Side-chain swaps in a minibinder against a SufBD core domain protein

The target was a SUF system FeS cluster assembly SufBD core domain-containing protein from Hyphomicrobiales, possibly one domain of it: MFVSLAGEGTQAAISGASLLAGKQHGDTTLSIVHAAPGSQSREMFKAVVDESARAVFQGKITVDQVAQKTDARMMARALLLSPDAEADAKPELEIFADDVQCGHGATTGTLDEQLKFYLQARGIPPKEAEALLIQAFVGEAMDGIAHEGLRAALEAATAAWLAARN

The starting design was a 74-residue minibinder: MRVEVPPNFDPGQMQILVFKAPDLDDPDEKLVVLLIEADPDDPDGNVTITVFRLDPDGNVDVQVLDGNSVTLRL

In silico complex, binder last:
Amino acid sequence: MFVSLAGEGTQAAISGASLLAGKQHGDTTLSIVHAAPGSQSREMFKAVVDESARAVFQGKITVDQVAQKTDARMMARALLLSPDAEADAKPELEIFADDVQCGHGATTGTLDEQLKFYLQARGIPPKEAEALLIQAFVGEAMDGIAHEGLRAALEAATAAWLAARN
Amino acid sequence: MRVEVPPNFDPGQMQILVFKAPDLDDPDEKLVVLLIEADPDDPDGNVTITVFRLDPDGNVDVQVLDGNSVTLRL
Repeated sequence: MFVSLAGEGTQAAISGASLLAGKQHGDTTLSIVHAAPGSQSREMFKAVVDESARAVFQGKITVDQVAQKTDARMMARALLLSPDAEADAKPELEIFADDVQCGHGATTGTLDEQLKFYLQARGIPPKEAEALLIQAFVGEAMDGIAHEGLRAALEAATAAWLAARN
Repeated sequence: MRVEVPPNFDPGQMQILVFKAPDLDDPDEKLVVLLIEADPDDPDGNVTITVFRLDPDGNVDVQVLDGNSVTLRL
């Protein structure tokens, strides 16, 4: 995936979610180039990783010399559903300008067992409680979608994937 | 902007990508969503990319592509 911010003061937001299970290997490579002054980019990538699957996120931010005042932020978050699941984040910066702000972070976690137990205490079956928490995690990547019909279609696709994985 | 799917996208994997950017010809935000799925009946590198775009009237335009790449203009 390659993105170039060539206009002065442009803003771009890119988010995504990868859903993996079995022995699947998911590689997300993002290259973002700031080629004009005063541009802003925000990236948030999520991975749900089950069974023996592995997710790799490689993010590269390039800031050209002319792209002063660049503000870039990149975040990778992974939810591991199995002890054998793996997630790696590998950020890379290539900065040729000196008046810039670039930030990146990566987190890896598991389901909040206290929230899962709380849902079960309210009468929600264990599998349904898990699906609700996974859907909430994935749903954060869709927060930028104001169109209700499109968001509902994507939520339905996520629910179908969760149901099919067993 | 260019999105490429690796030749070895595993069957049963799903990816959702959300892109938002200002439109130079229209001050309203542009939104493009990709749903990337591998065909479970053809595991040898066939990928379906479903592209969702909001049109100026607020309707969702849907385009389905078989292939490993798509180029988007925002």

In the starting model, the binder's second strand paired with the target strand running from Ala13 to Leu19, and its first strand lay against the target's N-terminus. Other binder side chains covered target Ile145, His147, Leu150 and Leu154, on a neighboring loop and helix. All structures and outcomes here were computed, and none was measured.

Each variant was built on the best design so far, called the baseline, and its swaps were carried forward only if it ranked higher.

1. p.Gly12Tyr + p.Gln13His + p.Lys20Met + p.Leu54His replaced residues touching target Trp161, Leu20, Gly144 and His147, respectively. The variant was predicted to bind more weakly. Binder His13 gained a hydrogen bond to target Gln24, but those to target Trp161, Gly144 and His147 disappeared. These losses probably outweighed the gain, though no single swap could be blamed.

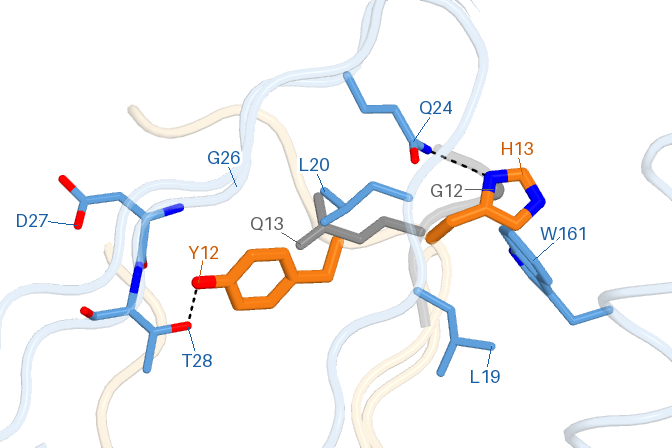
p.Gln13His and p.Gly12Tyr near target Leu20, Gln24 and Trp161, with old side chains gray, new ones orange and target residues blue. Here and below, any dashes link polar atoms that lie close in one sampled model; the description keeps to bonds found in a majority of the models.

2. p.Ile16Asn changed a residue that paired with the backbone of target Ala17 and rested against target Leu154. Predicted affinity was far lower, and the binder could not be placed reliably. Burying a polar amide on a hydrophobic surface, midway along the paired strand, was probably too costly.

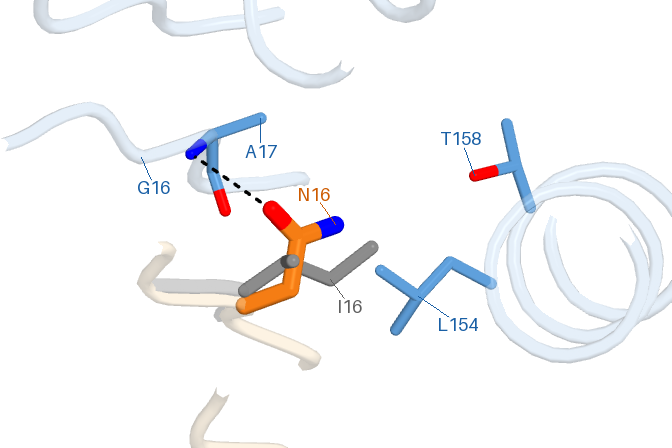
p.Ile16Asn beside target Ala17 and Leu154.

3. p.Pro22Val replaced a proline that only grazed target Gln11. The modelled interface improved, making this the baseline. Binder Val22 paired with the backbone of target Gln11, while binder Asp23 and Leu24 reached target Thr10 and Gly9. Proline has no backbone NH, so removing it likely let the pairing extend.

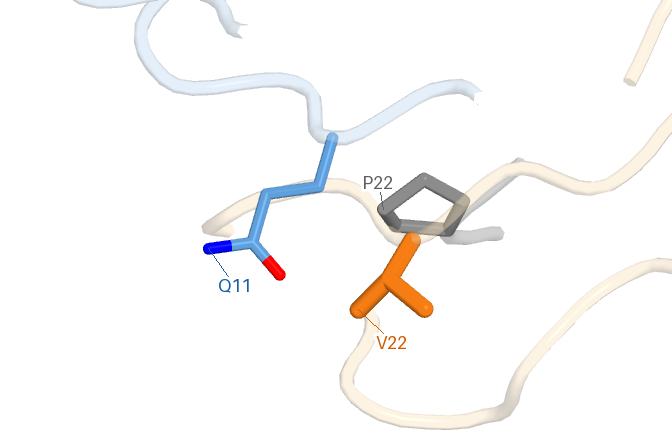
p.Pro22Val opposite target Gln11.

4. p.Val22Ser + p.Asp23Ser + p.Val51Ile + p.Arg73Asn altered two residues hydrogen-bonded to target Gln11 and Thr10, and two without lasting target contact. The set outperformed in silico and became the baseline. Binder Ser22 kept the pairing, Ser23 lay against target Thr10, and binder Leu24 gained a backbone bond to target Glu8. Longer pairing was a plausible cause, but no swap was isolated.

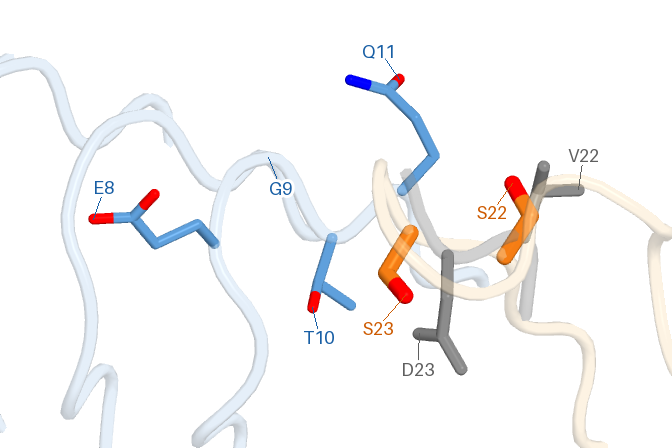
p.Val22Ser and p.Asp23Ser along target Glu8 to Gln11.

5. In p.Arg2Tyr + p.Glu4Arg + p.Leu31Ala + p.Val60Leu, the first two positions had by now paired with target Ser4 and Phe2, and the others touched target Ile145 and His147. The modelled interface deteriorated. Binder Tyr2 paired with target Phe2 instead, while binder Arg4 and Ala31 lost contact. A slipped first strand and reduced hydrophobic cover may both have contributed.

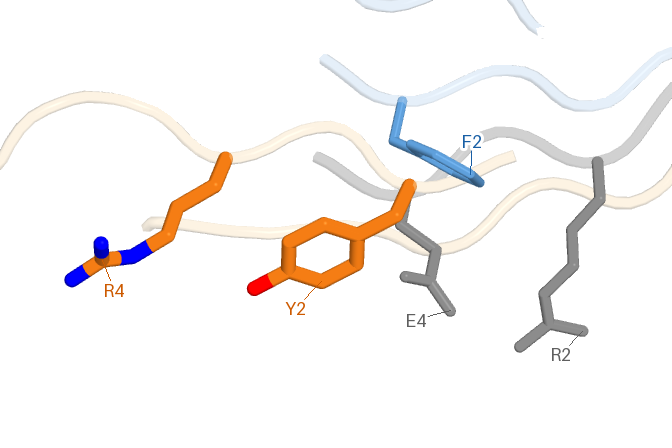
p.Arg2Tyr and p.Glu4Arg near target Phe2, with the old binder laid onto the new pose.

6. p.Arg2Tyr alone changed the backbone partner of target Ser4. It was predicted to be tolerated, leaving the baseline unchanged. The tyrosine kept that bond and leaned on target Phe2, suggesting that the previous setback required the other swaps.

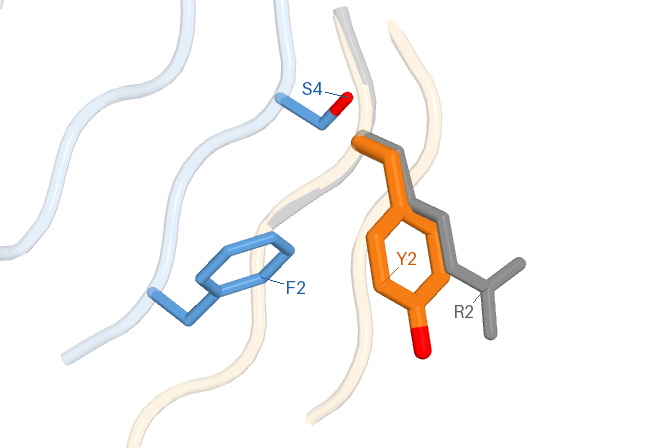
p.Arg2Tyr with target Phe2 and Ser4.

7. p.Ser22Pro put proline back where serine paired with target Gln11. Predicted affinity fell. That backbone bond vanished, as did several first-strand contacts. Since both valine and serine had supported pairing, an available NH seemed to matter more than the side chain.

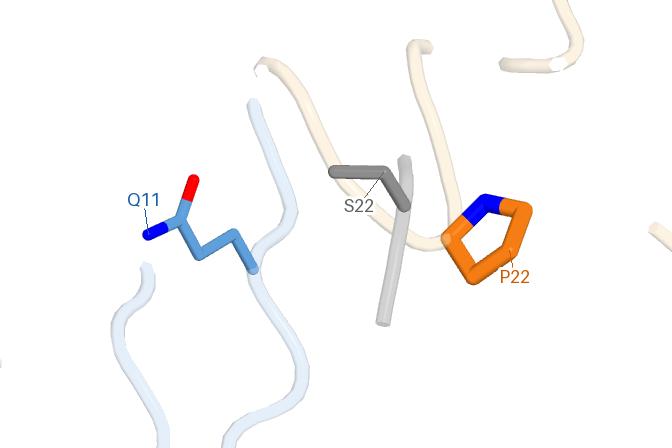
p.Ser22Pro opposite target Gln11.

8. p.Met14Leu changed a residue that paired with target Leu19 and touched both it and target Ala157. Predicted binding was about the same. The leucine kept target Leu19 and reached Trp161, while binder Leu35 met target Ala157. Either hydrophobic side chain apparently fitted.

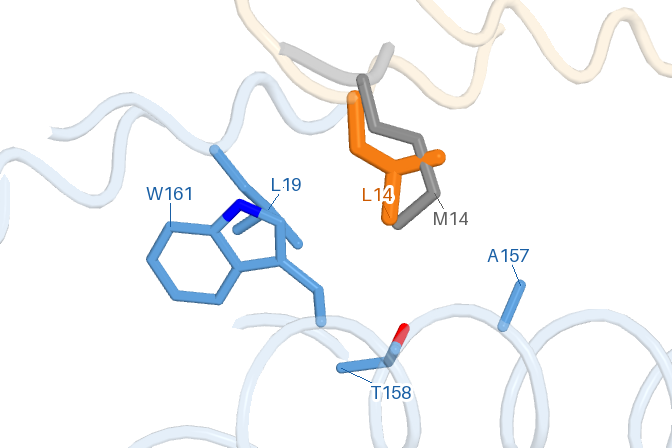
p.Met14Leu among target Leu19, Ala157 and Trp161.

9. p.Gly12Asn added a side chain where glycine only skimmed target Leu19, Leu20, Gln24 and Gly26. The variant matched the baseline in silico. Its backbone bonded to target Trp161, but binder Gln15 lost its bond to target Thr28, perhaps an even trade.

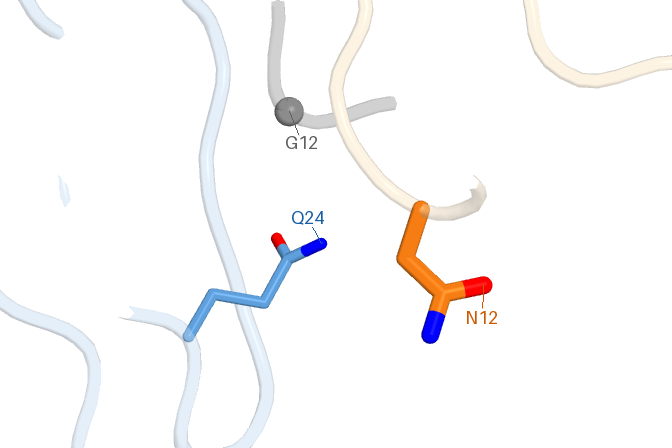
p.Gly12Asn near target Gln24, with the old binder laid onto the new pose.

10. p.Met1Tyr + p.Phe9Leu + p.Met14Phe + p.Leu31Phe spanned several patches. Binder Met1 had touched target Val3, Leu5 and Ile14, and the other three had, in order, brushed target Asp27, met Leu19 and Ala157, and covered Ile145. The set was predicted to be severely damaging, and no credible complex emerged. Three new aromatic rings may have overcrowded sites suited to aliphatic chains.

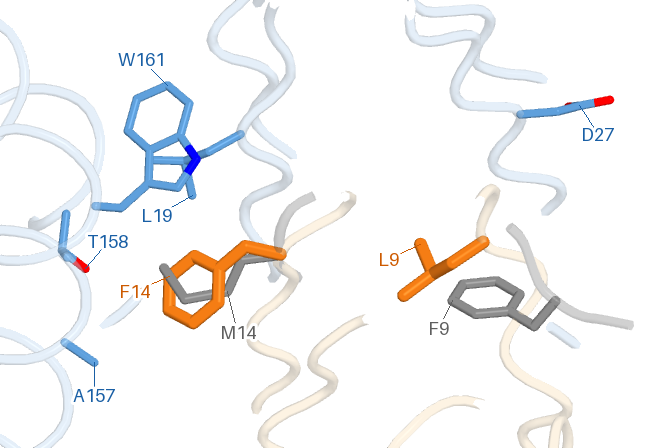
p.Met14Phe and p.Phe9Leu with target Leu19, Asp27 and Trp161.

11. p.Phe9Asn + p.Gly12Ser + p.Lys20Tyr + p.Gly58Leu replaced two residues in marginal contact and two hydrogen-bonded to target Gly144 and His147. It underperformed in silico. Binder Asn9 and Ser12 made new bonds around target Gln24 to Asp27, but those to target Gly144, His147 and Thr28 were lost. The polar gains apparently did not compensate.

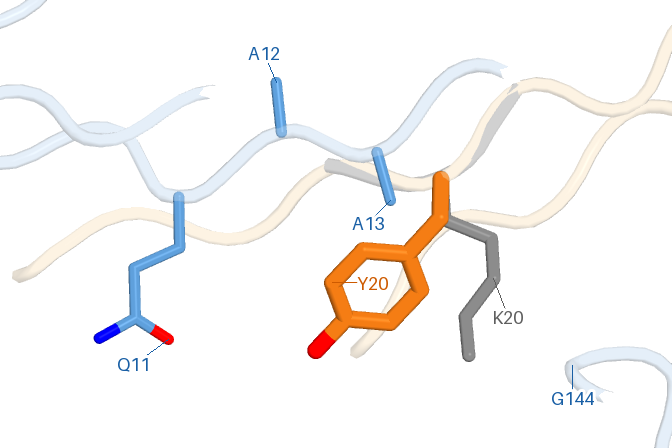
p.Lys20Tyr near target Ala13 and Gly144.

12. p.Arg2Tyr + p.Met14Leu + p.Leu24Asp changed the backbone partners of target Ser4, Leu19 and Glu8. Predicted affinity held level. Binder Asp24 no longer touched target Gly9, but all three pairings survived, which probably explained the tolerance.

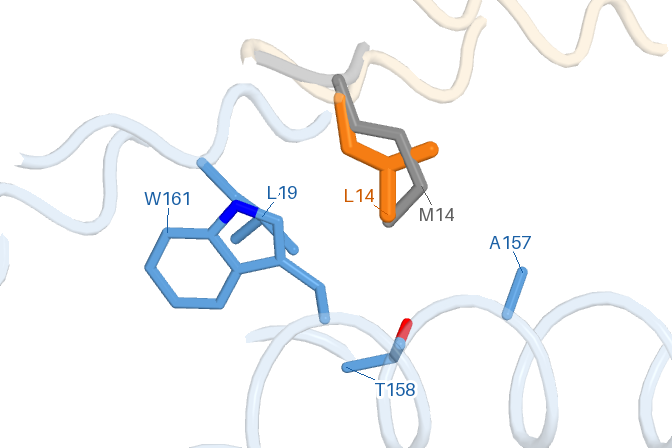
p.Met14Leu beside target Leu19, Thr158 and Trp161.

13. p.Pro6Trp + p.Gly12Asn + p.Gln15Phe + p.Gly58Tyr replaced two lightly contacting residues, a glutamine bonded to target Ser18 and Thr28, and a glycine bonded to target His147. Weaker binding was predicted. Binder Phe15 spread over target Gly16 to Ser18, Thr28 and Phe45, while binder Tyr58 hardly reached target His147. The extra packing may not have repaid the lost hydrogen bonds.

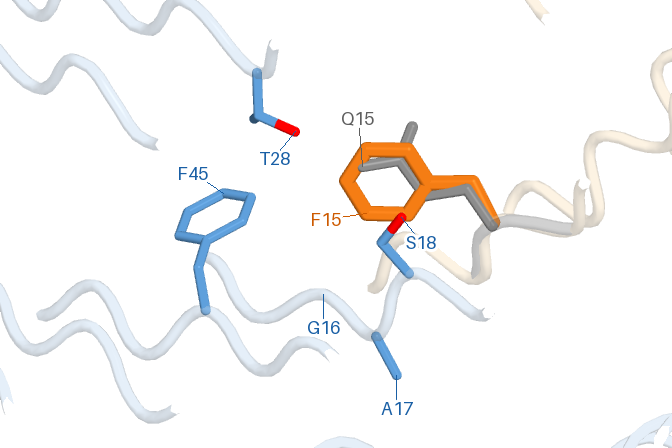
p.Gln15Phe over target Ser18, Thr28 and Phe45.

14. p.Arg2Tyr + p.Val5Ile + p.Lys20Leu altered residues contacting, in order, target Ser4, Met1, and both Ala13 and Gly144. The swaps were predicted to be tolerated. Binder Leu20 kept its backbone pairing and still lay against target Gly144, so the lysine's hydrogen bond there seemed dispensable.

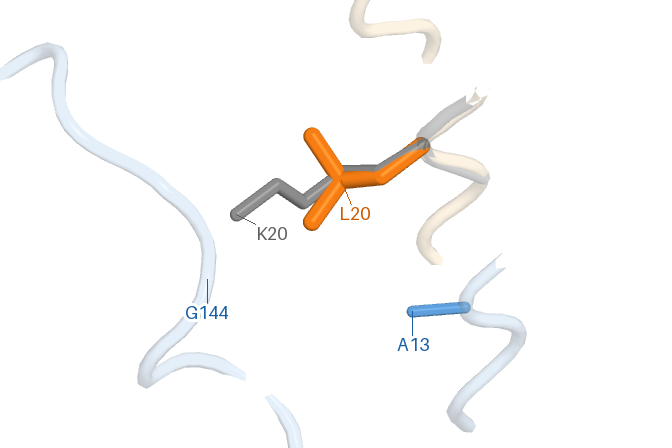
p.Lys20Leu with target Ala13 and Gly144.

15. p.Leu17Ile changed a residue in loose contact with target Met1, Ser15, Gly16 and Phe45. It was predicted to be damaging. The isoleucine settled against target Met1, binder Arg2 slid from target Ser4 to Phe2, and binder Met1 lost target Leu5 and Ile14. Branching close to the backbone may have displaced the first strand.

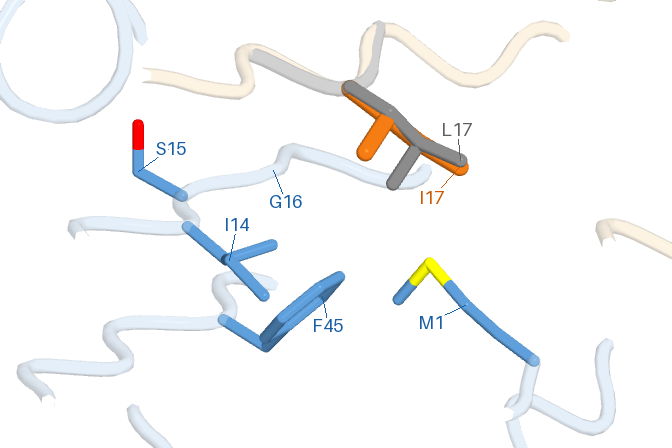
p.Leu17Ile near target Met1, Ile14 and Phe45.

16. p.Pro6Asp + p.Met14Leu + p.Leu24Asp replaced a proline grazing target Met1, a methionine on target Leu19 and Ala157, and a leucine on target Glu8 and Gly9. The variant was predicted to bind more tightly and became the baseline. Binder Leu14 reached target Trp161, binder Leu35 met target Ala157, and binder Gln13 bonded to the backbone of target His25. Comparison with variant 12 pointed toward binder Asp6, but it made no lasting contact, so the cause remained unclear.

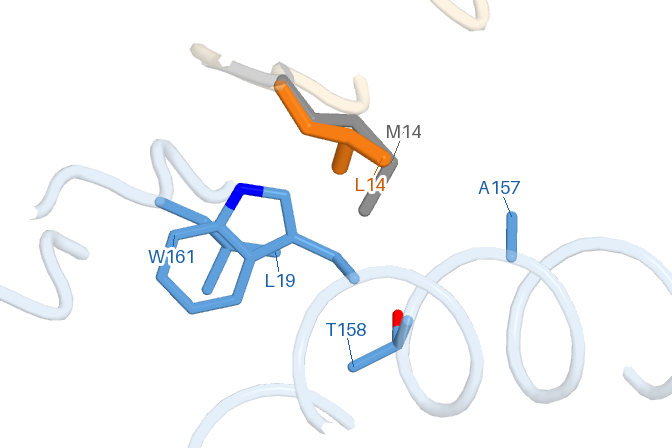
p.Met14Leu with target Leu19, Ala157 and Trp161.

17. p.Lys20Gln + p.Ala21Phe + p.Ser22Gly changed a stretch facing target Gln11 to Ala13 and Gly144. Predicted affinity was lower. The hydrogen bonds persisted and binder Phe21 met target Ala12, but binder Ser23 lost target Thr10 and first-strand packing shifted. Glycine's flexibility or the ring's bulk could have unsettled the strand.

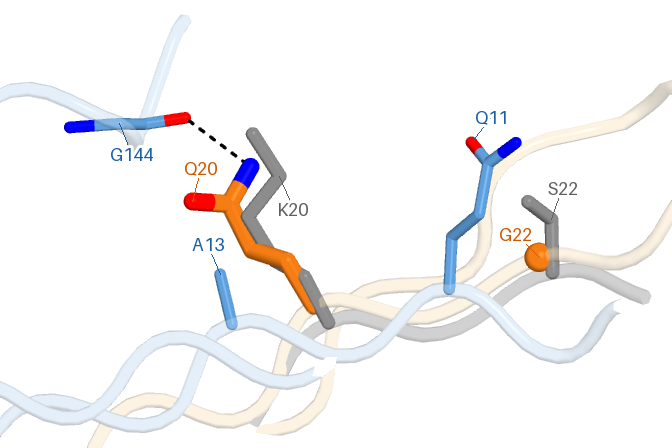
p.Lys20Gln and p.Ser22Gly with target Gln11, Ala13 and Gly144.

18. p.Leu14Met restored methionine where leucine touched target Leu19 and Trp161. The modelled interface was about as good, so leucine stayed. Methionine additionally reached target Ala157 and Thr158, yet the two residues again appeared interchangeable.

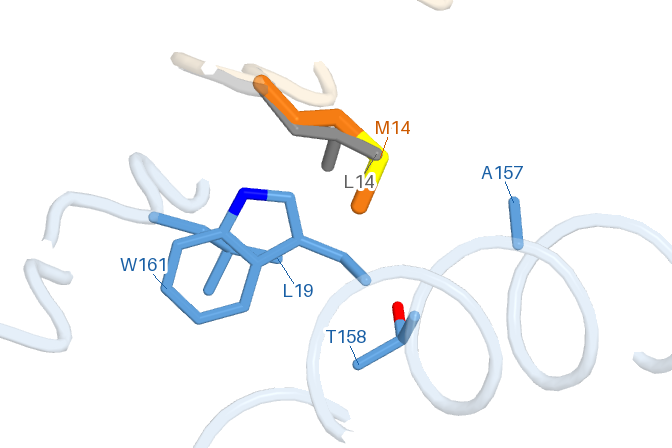
p.Leu14Met among target Leu19, Ala157, Thr158 and Trp161.

19. p.Gln13Met + p.Leu14Ala + p.Leu17Pro + p.Leu54His replaced a glutamine contacting target Leu20, Gln24 and His25, and leucines touching target Leu19, Trp161, Met1 and His147. The variant underperformed in silico. Binder Met13 lacked the bond to target His25, and binder Ala14 fell short of target Trp161. A mid-strand proline may also have strained the binder's sheet.

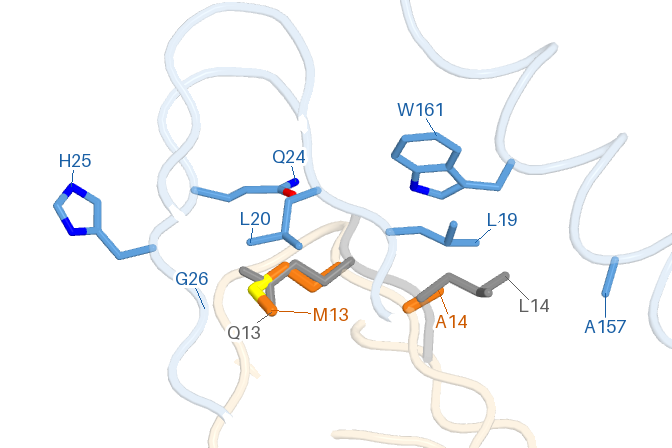
p.Gln13Met and p.Leu14Ala near target Leu19, His25 and Trp161.

The best design was variant 16, which carried p.Pro6Asp + p.Met14Leu + p.Pro22Ser + p.Asp23Ser + p.Leu24Asp + p.Val51Ile + p.Arg73Asn. It far outperformed the start in silico and had a confidently modelled interface.

Final sequence: MRVEVDPNFDPGQLQILVFKASSDDDPDEKLVVLLIEADPDDPDGNVTITIFRLDPDGNVDVQVLDGNSVTLNL

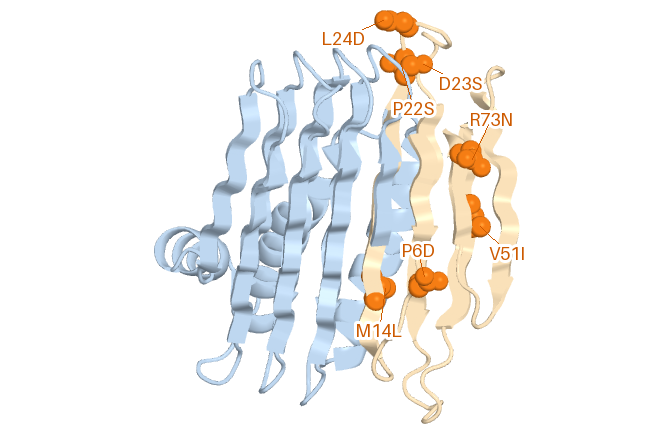
The final complex, with the target pale blue, the binder pale orange and side chains that differ from the start as orange spheres.

Overall, the predictions favored long backbone pairing, with binder positions 14, 16, 18, 20, 22 and 24 running along the target from Leu19 back to Glu8. In the binder, position 22 needed a backbone NH, position 16 favored hydrophobic isoleucine, and position 14 accepted leucine or methionine. The best models kept hydrophobic binder Val18, Leu31, Val33 and Phe52 over target Ile145, Leu150 and Leu154, and polar binder Gln15 facing target Ser18 and Thr28. They also paired binder positions 2 and 4 with target Ser4 and Phe2.

The predictions disfavored asparagine at binder position 16, isoleucine at 17 and proline at 22, each tested alone. Aromatics at 1, 14, 15 and 31 and bulky replacements for binder Gly58 also looked risky, but that evidence came only from combined swaps.